The target is a protein of unknown function from the gut bacterium E. rectale, a member of the Bacillota. Its binding site runs along an exposed strand, with helices and loops on either side.

Target sequence: MEYKRLEQSLIDIVKEEQAKLGYRKEDVRLYYPLSTLNHFFDTEDTVEEMAERLTHLPEDMKARLGEIAVTHKKDRFCFHIPEQGSEYVHEHTAENEFIKELIELVREHGCTKKKILELFGQYSENTITEEMNNGEFDFYVRFPEGSEDRYYYCFKDEDCHIIYHRFLPEDYADFEF

Starting binder, 63 residues: SVIERVKEILEKHPDWKLISLQESEFFDSVIFVFENTKGKRIILSFRRMTDDDYEEIERILGR

Predicted complex (target, then binder):
């Protein structure tokens, strides 16, 4: 059983918001349904079983992110990450220069698919691009298999405006592209 | 809509404003960033948002 997937998901959300808005001392509440948590742990826990599991957060995880308060209502779990956790993410995780550049790029008037692919190409020669055409997104880009960055970066090109969203496969059980 | 529901909540909490909203229907994901007049920020991230979650937002903003 591995708490690493959970910790990484929490850290990644905080990192992305810090890249968008700048770092500030803040606490964070992240709400996950039971199905997402079962995917992280590769389990089929009931609400009660998952609640018990989440009382056993590793001590090293708490040392990094602080005393995380976990509560739930029905099948939705809240992770309340204290300001210590936001500070840890800011000070002790590698700066994600790619995410900062991506956010700046998609905010530019006149951003295009070509510019997005050029940015990815600066970080890897073998990025993967696939059409999505699902009405909300046109395509995604991701880094090669085995890369530390396992996100799918989804984009909608609305002429001179790009809508962007990223996700990890484990957040969406059996999501197919 | 998510934005309409949150605007109704914010009318009841004039010391808070929504400074960022990111939502995706395809991924069933919504992330809010609120900031109050004292400069405190709260980040709320939801997957598969329900009506109960709007009550939770209102509870958090009413502290």
């Amino acid at each position: 059983m591995e708490y690493k997937r959970l910790e990484q998901s929490l850290i990644d959300i905080v990192k992305e918001e810090q890249a968008k808005l700048g770092y500030r001392k803040e606490d964070v509440r992240l709400y996950y349904p039971l199905s997402t948590l079962n995917h992280f742990f590769d389990t089929e826990d009931t609400v009660e079983e998952m609640a018990e599991r989440l009382t056993h957060l590793p001590e090293d995880m708490k040392a990094r992110l602080g005393e995380i308060a976990v509560t739930h209502k029905k099948d939705r779990f809240c992770f309340h990450i204290p300001e210590q956790g936001s500070e840890y993410v800011h000070e002790h995780t590698a700066e994600n220069e790619f995410i900062k550049e991506l956010i700046e790029l998609v905010r530019e008037h006149g951003c295009t698919k070509k510019k997005i692919l050029e940015l990815f190409g600066q970080y890897s020669e073998n990025t993967i691009t696939e059409e999505m055409n699902n009405g909300e997104f046109d395509f995604y880009v991701r880094f090669p298999e085995g890369s530390e960055d396992r996100y799918y970066y989804c984009f909608k090109d609305e002429d001179c405006h790009i809508i962007y969203h990223r996700f990890l496969p484990e957040d969406y059980a059996d999501f197919e592209f | 809509s998510v934005i309409e529901r949150v605007k109704e909540i914010l009318e009841k909490h004039p010391d808070w404003k929504l400074i960022s909203l990111q939502e995706s229907e395809f991924f069933d994901s919504v992330i809010f960033v609120f900031e109050n007049t004292k400069g405190k920020r709260i980040i709320l991230s939801f997957r598969r948002m329900t009506d109960d979650d709007y009550e939770e937002i209102e509870r958090i903003l009413g502290r």

The binder's third strand pairs with the target's strand around R29 and Y31, while the loop after its first strand reaches toward the target's E136 and F137. Nothing here was tested in an assay: all structures and effects on binding are a model's predictions. Each round mutates the current lead, the best design so far.

Round 1 tries T50Q/D53Y. Its predicted binding falls far short of the starting design's. The binder's D53 formed a salt bridge with the target's R76, which its loop residue T50 only grazed. Tyrosine cannot supply that charge, a plausible cost, but the variant has no reliable pose to check.

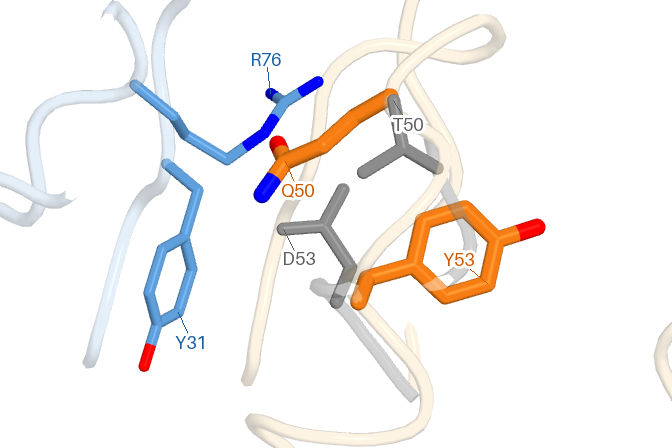
T50Q/D53Y, overlaid on the earlier pose near the target's Y31 and R76, with old side chains gray, new ones orange and target residues blue. Only one of the repeated predictions is pictured each time, with dashes for its possible hydrogen bonds; the text follows the consensus of the predictions, so the two can differ.

Round 2 brings F27L/S29T/R41K. Basically, these push predicted binding downward. The binder's F27 sat in a largely aromatic pocket including the target's F137, F167 and Y172, and its R41 hydrogen-bonded to the backbone of the target's L21; S29 was peripheral. Either contact might suffer, but the pose is again too uncertain to say.

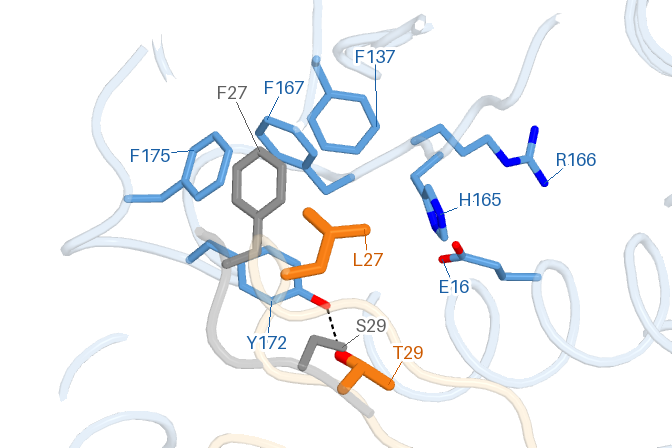
F27L and S29T near the target's F137, H165, F167 and Y172.

Round 3 is Q22Y/R59E. Here's the deal: this variant is predicted to bind better. On the binder's first strand, position 22 trades hydrogen bonds with the target's K20 and H165 for contact with F137. In its second helix, R59 had no steady partner, whereas E59 forms a salt bridge with the target's K73, as does neighboring E56. Acids seem well suited to that lysine. Both mutations enter the lead.

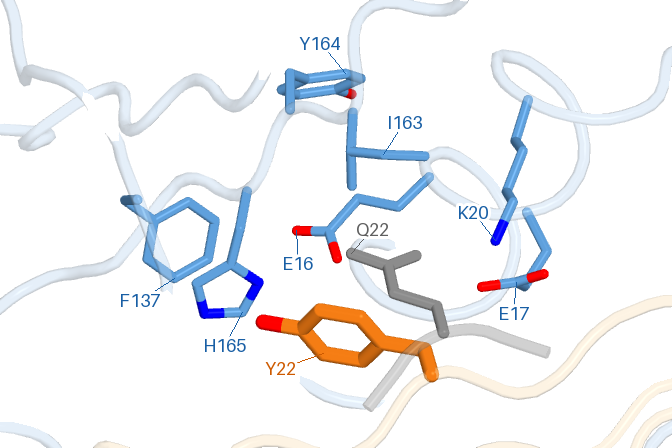
Q22Y near the target's K20, F137 and H165.

Round 4 tests R47L/E55D, which underperforms the current lead in predicted binding. At the end of the binder's third strand, leucine keeps arginine's backbone hydrogen bonds and touches the target's Y32 and T36, but leaves Y172. Position 55 has no steady contact either way. The binder also loses its grip on the target's R24, which may contribute.

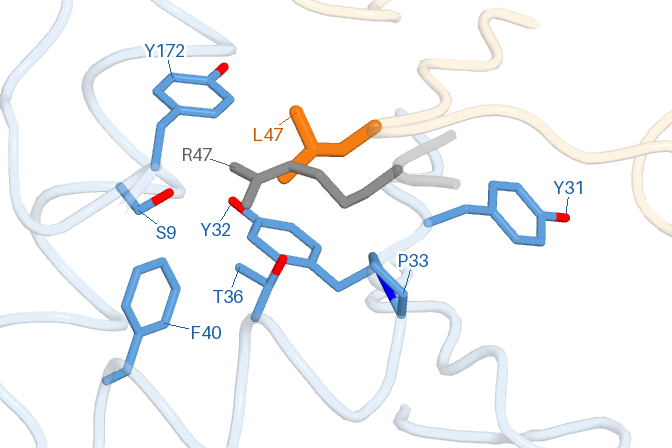
R47L among the target's Y32, P33, T36 and Y172.

In round 5, F26Q/I43R/R47K pushes predicted binding sharply downward. The binder's F26 lay against the target's N134, F175 and F177; glutamine holds none of them. Its R43 gains a salt bridge with the target's E26 but loses a backbone bond to D27, and K47 gives up P33 and Y172. The pose shifts and the loop releases the target's E136, apparently more than a new salt bridge can repay.

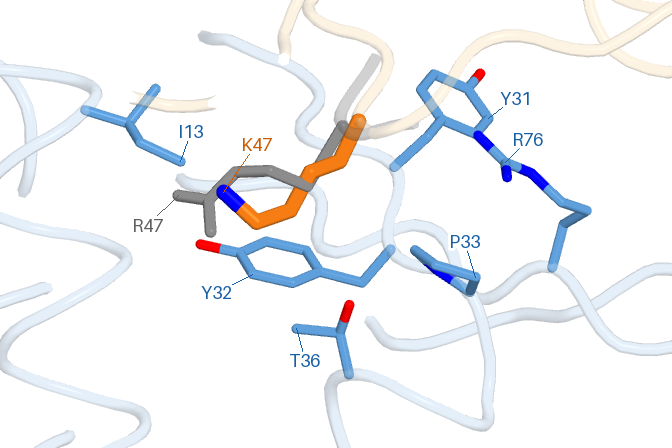
R47K near the target's Y32, P33 and T36, with the old binder overlaid on the new pose.

With round 6's F26Y/L44I, the model expects better binding. The binder's Y26 keeps the backbone bond to the target's E136 and rests against M132 and F177. On the pairing strand, I44 contacts the target's Y31 where leucine met R29. Branched isoleucine generally suits strands, though either mutation could explain the gain. Both are kept.

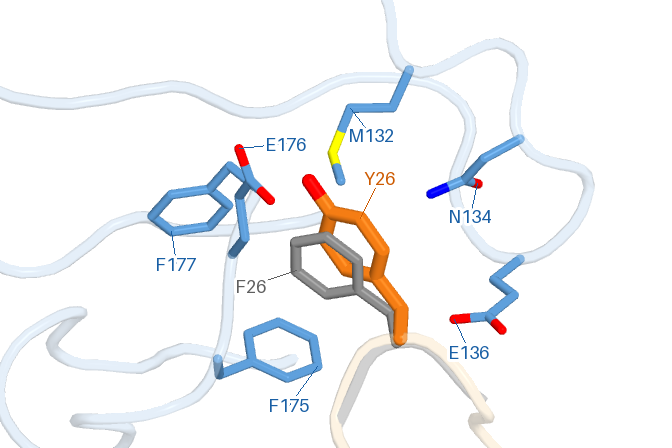
F26Y near the target's M132, E136 and F177.

Round 7's variant, Y26D/F27N, badly trails the current lead in predicted binding. With both loop rings gone, the binder's D26 finds no steady partner, and N27 leaves the aromatic pocket to hydrogen-bond with the target's E16 as the pose shifts. Small polar side chains probably cannot replace the buried hydrophobic surface.

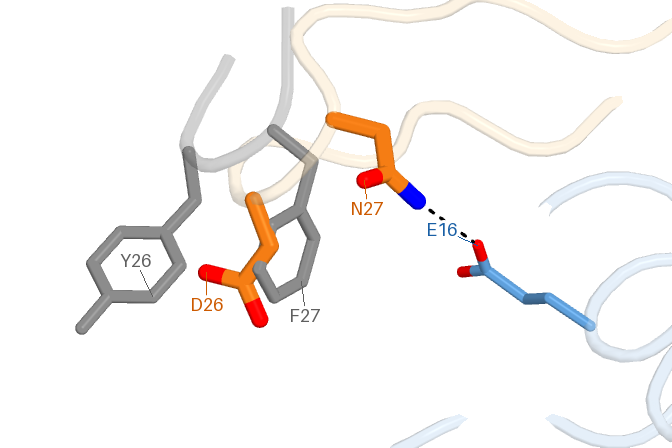
Y26D/F27N and the target's E16, with the old binder overlaid on the new pose.

Round 8, I43V/I60Q, sends predicted binding steeply down. Valine, a carbon shorter, no longer reaches the target's E17, and the binder's positions 41 and 43 both lose backbone bonds to the target's D27. In the helix, Q60 adds a hydrogen bond to the target's R29, but the frayed strand pairing may matter more.

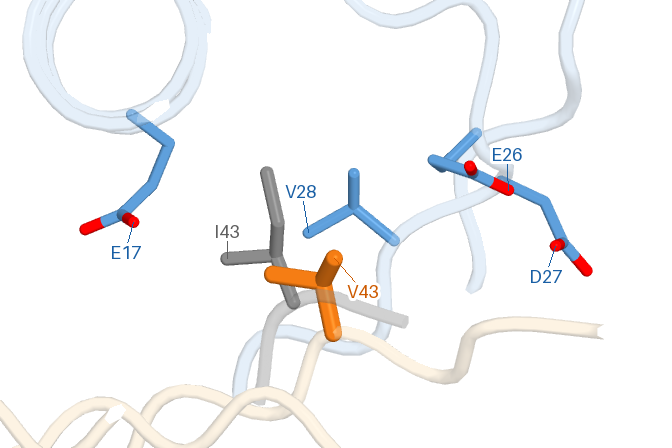
I43V beside the target's E17, E26, D27 and V28.

For round 9's I31L/R47V, the forecast is weaker binding. On the binder's second strand, L31 keeps contact with the target's E17 and adds L21, while V47 loses T36 and Y172. The pose shifts and the binder's Y26 leaves the target's F177, so the cost may be spread across the interface.

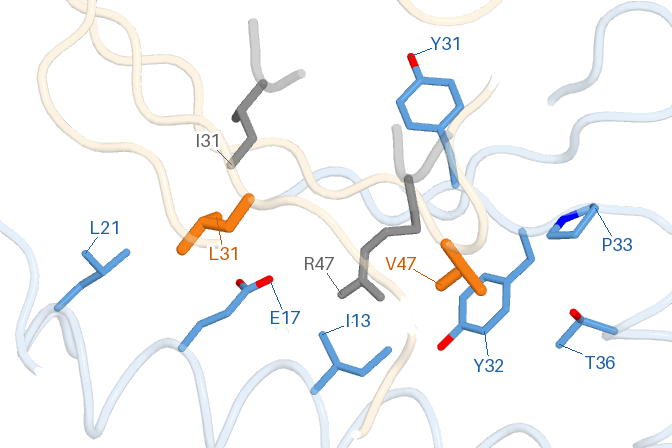
I31L/R47V near the target's E17, L21, Y32 and P33.

Round 10 tries I19E/R63T, whose predicted binding lags far behind the current lead's. The binder's I19, on its first strand, hardly met the target's L21; glutamate hydrogen-bonds to Y23. At the binder's tail, T63 removes a positive charge near the target's R29. Both look helpful, and although contacts slip elsewhere, the size of the drop is unexplained.

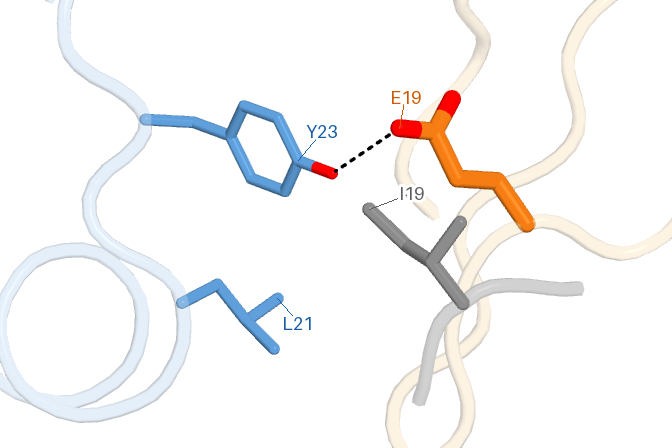
I19E near the target's L21 and Y23.

Round 11's I44Q/S45M drives predicted binding far downward. Both pairing-strand residues gain contacts: Q44 reaches the target's R29 and hydrogen-bonds to Y31, and M45 adds Y32 to serine's contacts with I13 and L30. Yet the backbone bonds to the target's D27 disappear. Longer side chains here may pry the strands apart.

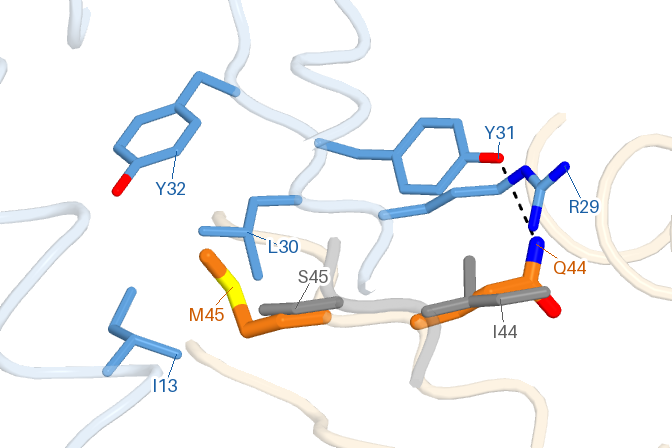
I44Q/S45M against the target's I13, R29, L30, Y31 and Y32.

Round 12 is S24D/V33T, and the prediction is much weaker binding. The binder's S24 hydrogen-bonded to the target's E136, which would tend to repel an aspartate, and that bond is lost. On the second strand, V33 leaned against the target's E17 and L21, while polar threonine only brushes L21. The pose shifts, carrying the binder's F27 toward the target's I13.

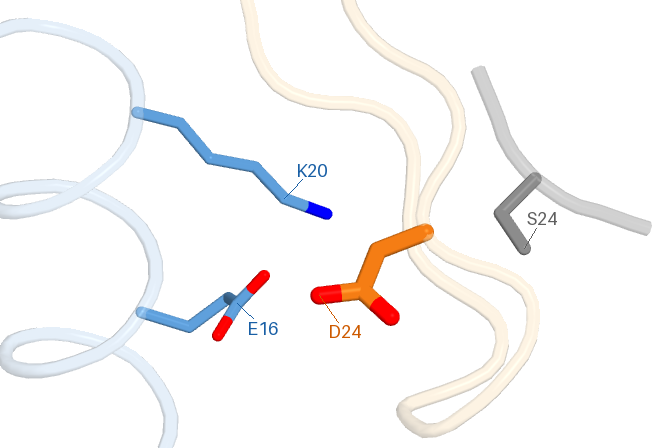
S24D near the target's E16 and K20, with the old binder overlaid on the new pose.

In round 13, R48S/E56D underperforms the current lead in modelled binding. The binder's S48, just past the third strand, retains contact with the target's P33 and R76, and D56 still engages Y31 and K73. The binder's R41 loses its backbone bond to the target's D27, but the mutated residues' own contacts offer no explanation.

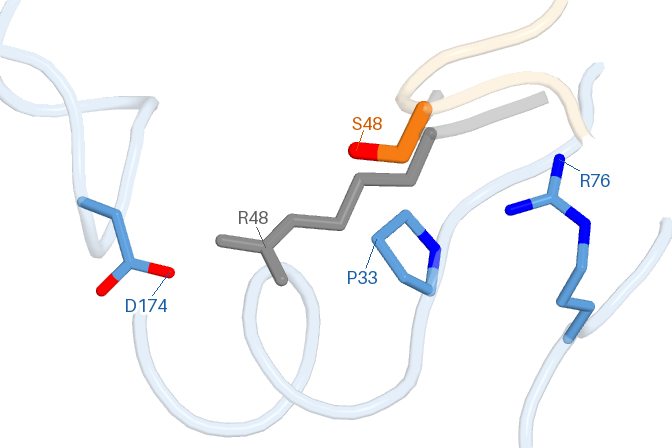
R48S near the target's P33, R76 and D174.

Round 14 combines E25Q/V33Q/S45E, which pulls predicted binding a long way down. The binder's Q25 keeps its backbone bond to the target's E136, but Q33 loses E17. Its E45 gives up serine's fit against the target's I13 and L30 and puts a negative charge near E17, a likely penalty.

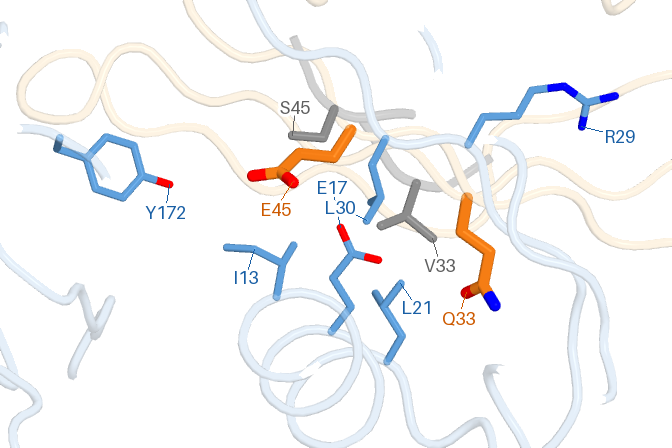
V33Q/S45E near the target's I13, E17, L21 and L30.

Round 15's F27I/K40D is expected to bind far worse. The binder's I27 still touches the target's H165 and Y172 but misses F137, F167 and F175, suggesting that being hydrophobic is not enough to fill this pocket. On the third strand, K40 only skimmed the target's D27 and E83, and aspartate has no steady contact.

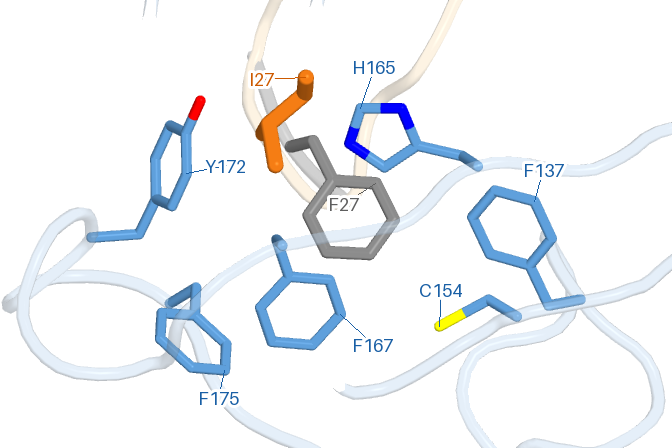
F27I among the target's F137, H165, F167, Y172 and F175.

Round 16 tests Y22K/Y26I/R47H, and its predicted binding outperforms the current lead's. The binder's K22 swaps contact with the target's F137 for a salt bridge to E16. Its I26 settles against the target's N134, E136 and F175, so a ring seems optional there. H47 loses the target's Y32 and Y172 but hydrogen-bonds to T36, unlike the earlier replacements at that position. The three share the credit and are carried forward.

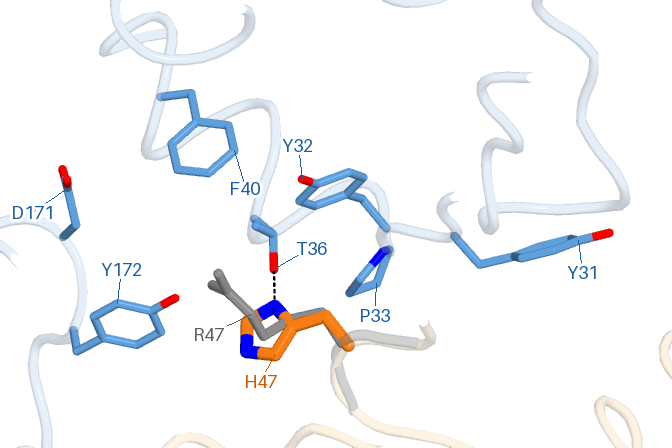
R47H near the target's Y31, P33, T36 and Y172.

In round 17, K22Q/F27L/R63A moves predicted binding downward. The binder's Q22 loses the salt bridge to the target's E16, and L27 keeps H165, F167 and Y172 but lets go of F137 and F175. A63 removes the charge near the target's R29, apparently too little to compensate.

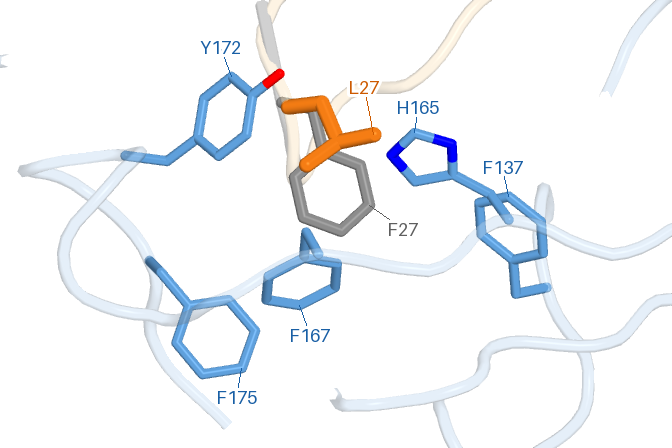
F27L among the target's F137, H165, F167, Y172 and F175.

The best design overall comes from round 16. It carries Q22K/F26I/L44I/R47H/R59E relative to the start and is predicted to bind far better, with a confidently modelled interface.

Final binder: SVIERVKEILEKHPDWKLISLKESEIFDSVIFVFENTKGKRIIISFHRMTDDDYEEIEEILGR

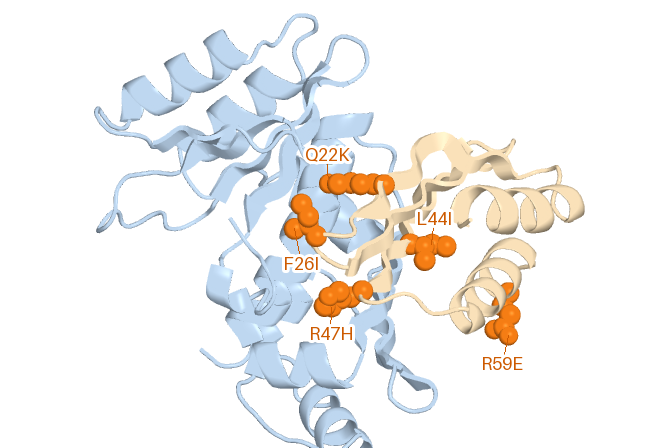
The final complex, with the target pale blue, the binder pale orange and side chains that differ from the start as orange spheres.

So what does this target want? Mutations always came in groups, so single-position preferences are inferences. The predictions favor a binder strand, positions 41 to 47, that stays paired with the target's D27, R29 and Y31. Along it they favor isoleucine at 43 and 44, a small serine at 45, and a histidine at 47 that can hydrogen-bond to the target's T36.

In the binder's loop, they favor phenylalanine at 27 to fill the aromatic pocket, a sizable hydrophobic residue at 26, and serine at 24 for the target's E136. Valine at binder position 33 covers the target's L21. Around the edges, the favored charges are complementary: the binder's K22 for the target's E16, its D53 for R76, and its E56 and E59 for K73.

The changes to avoid, by these predictions, are shrinking the binder's F27, putting small or purely polar side chains at 26, making 33 polar, lengthening 44 and 45, and placing acids at 24 or 45, near the target's own. New side-chain contacts do not appear to be worth a loosened strand pairing or a displaced loop.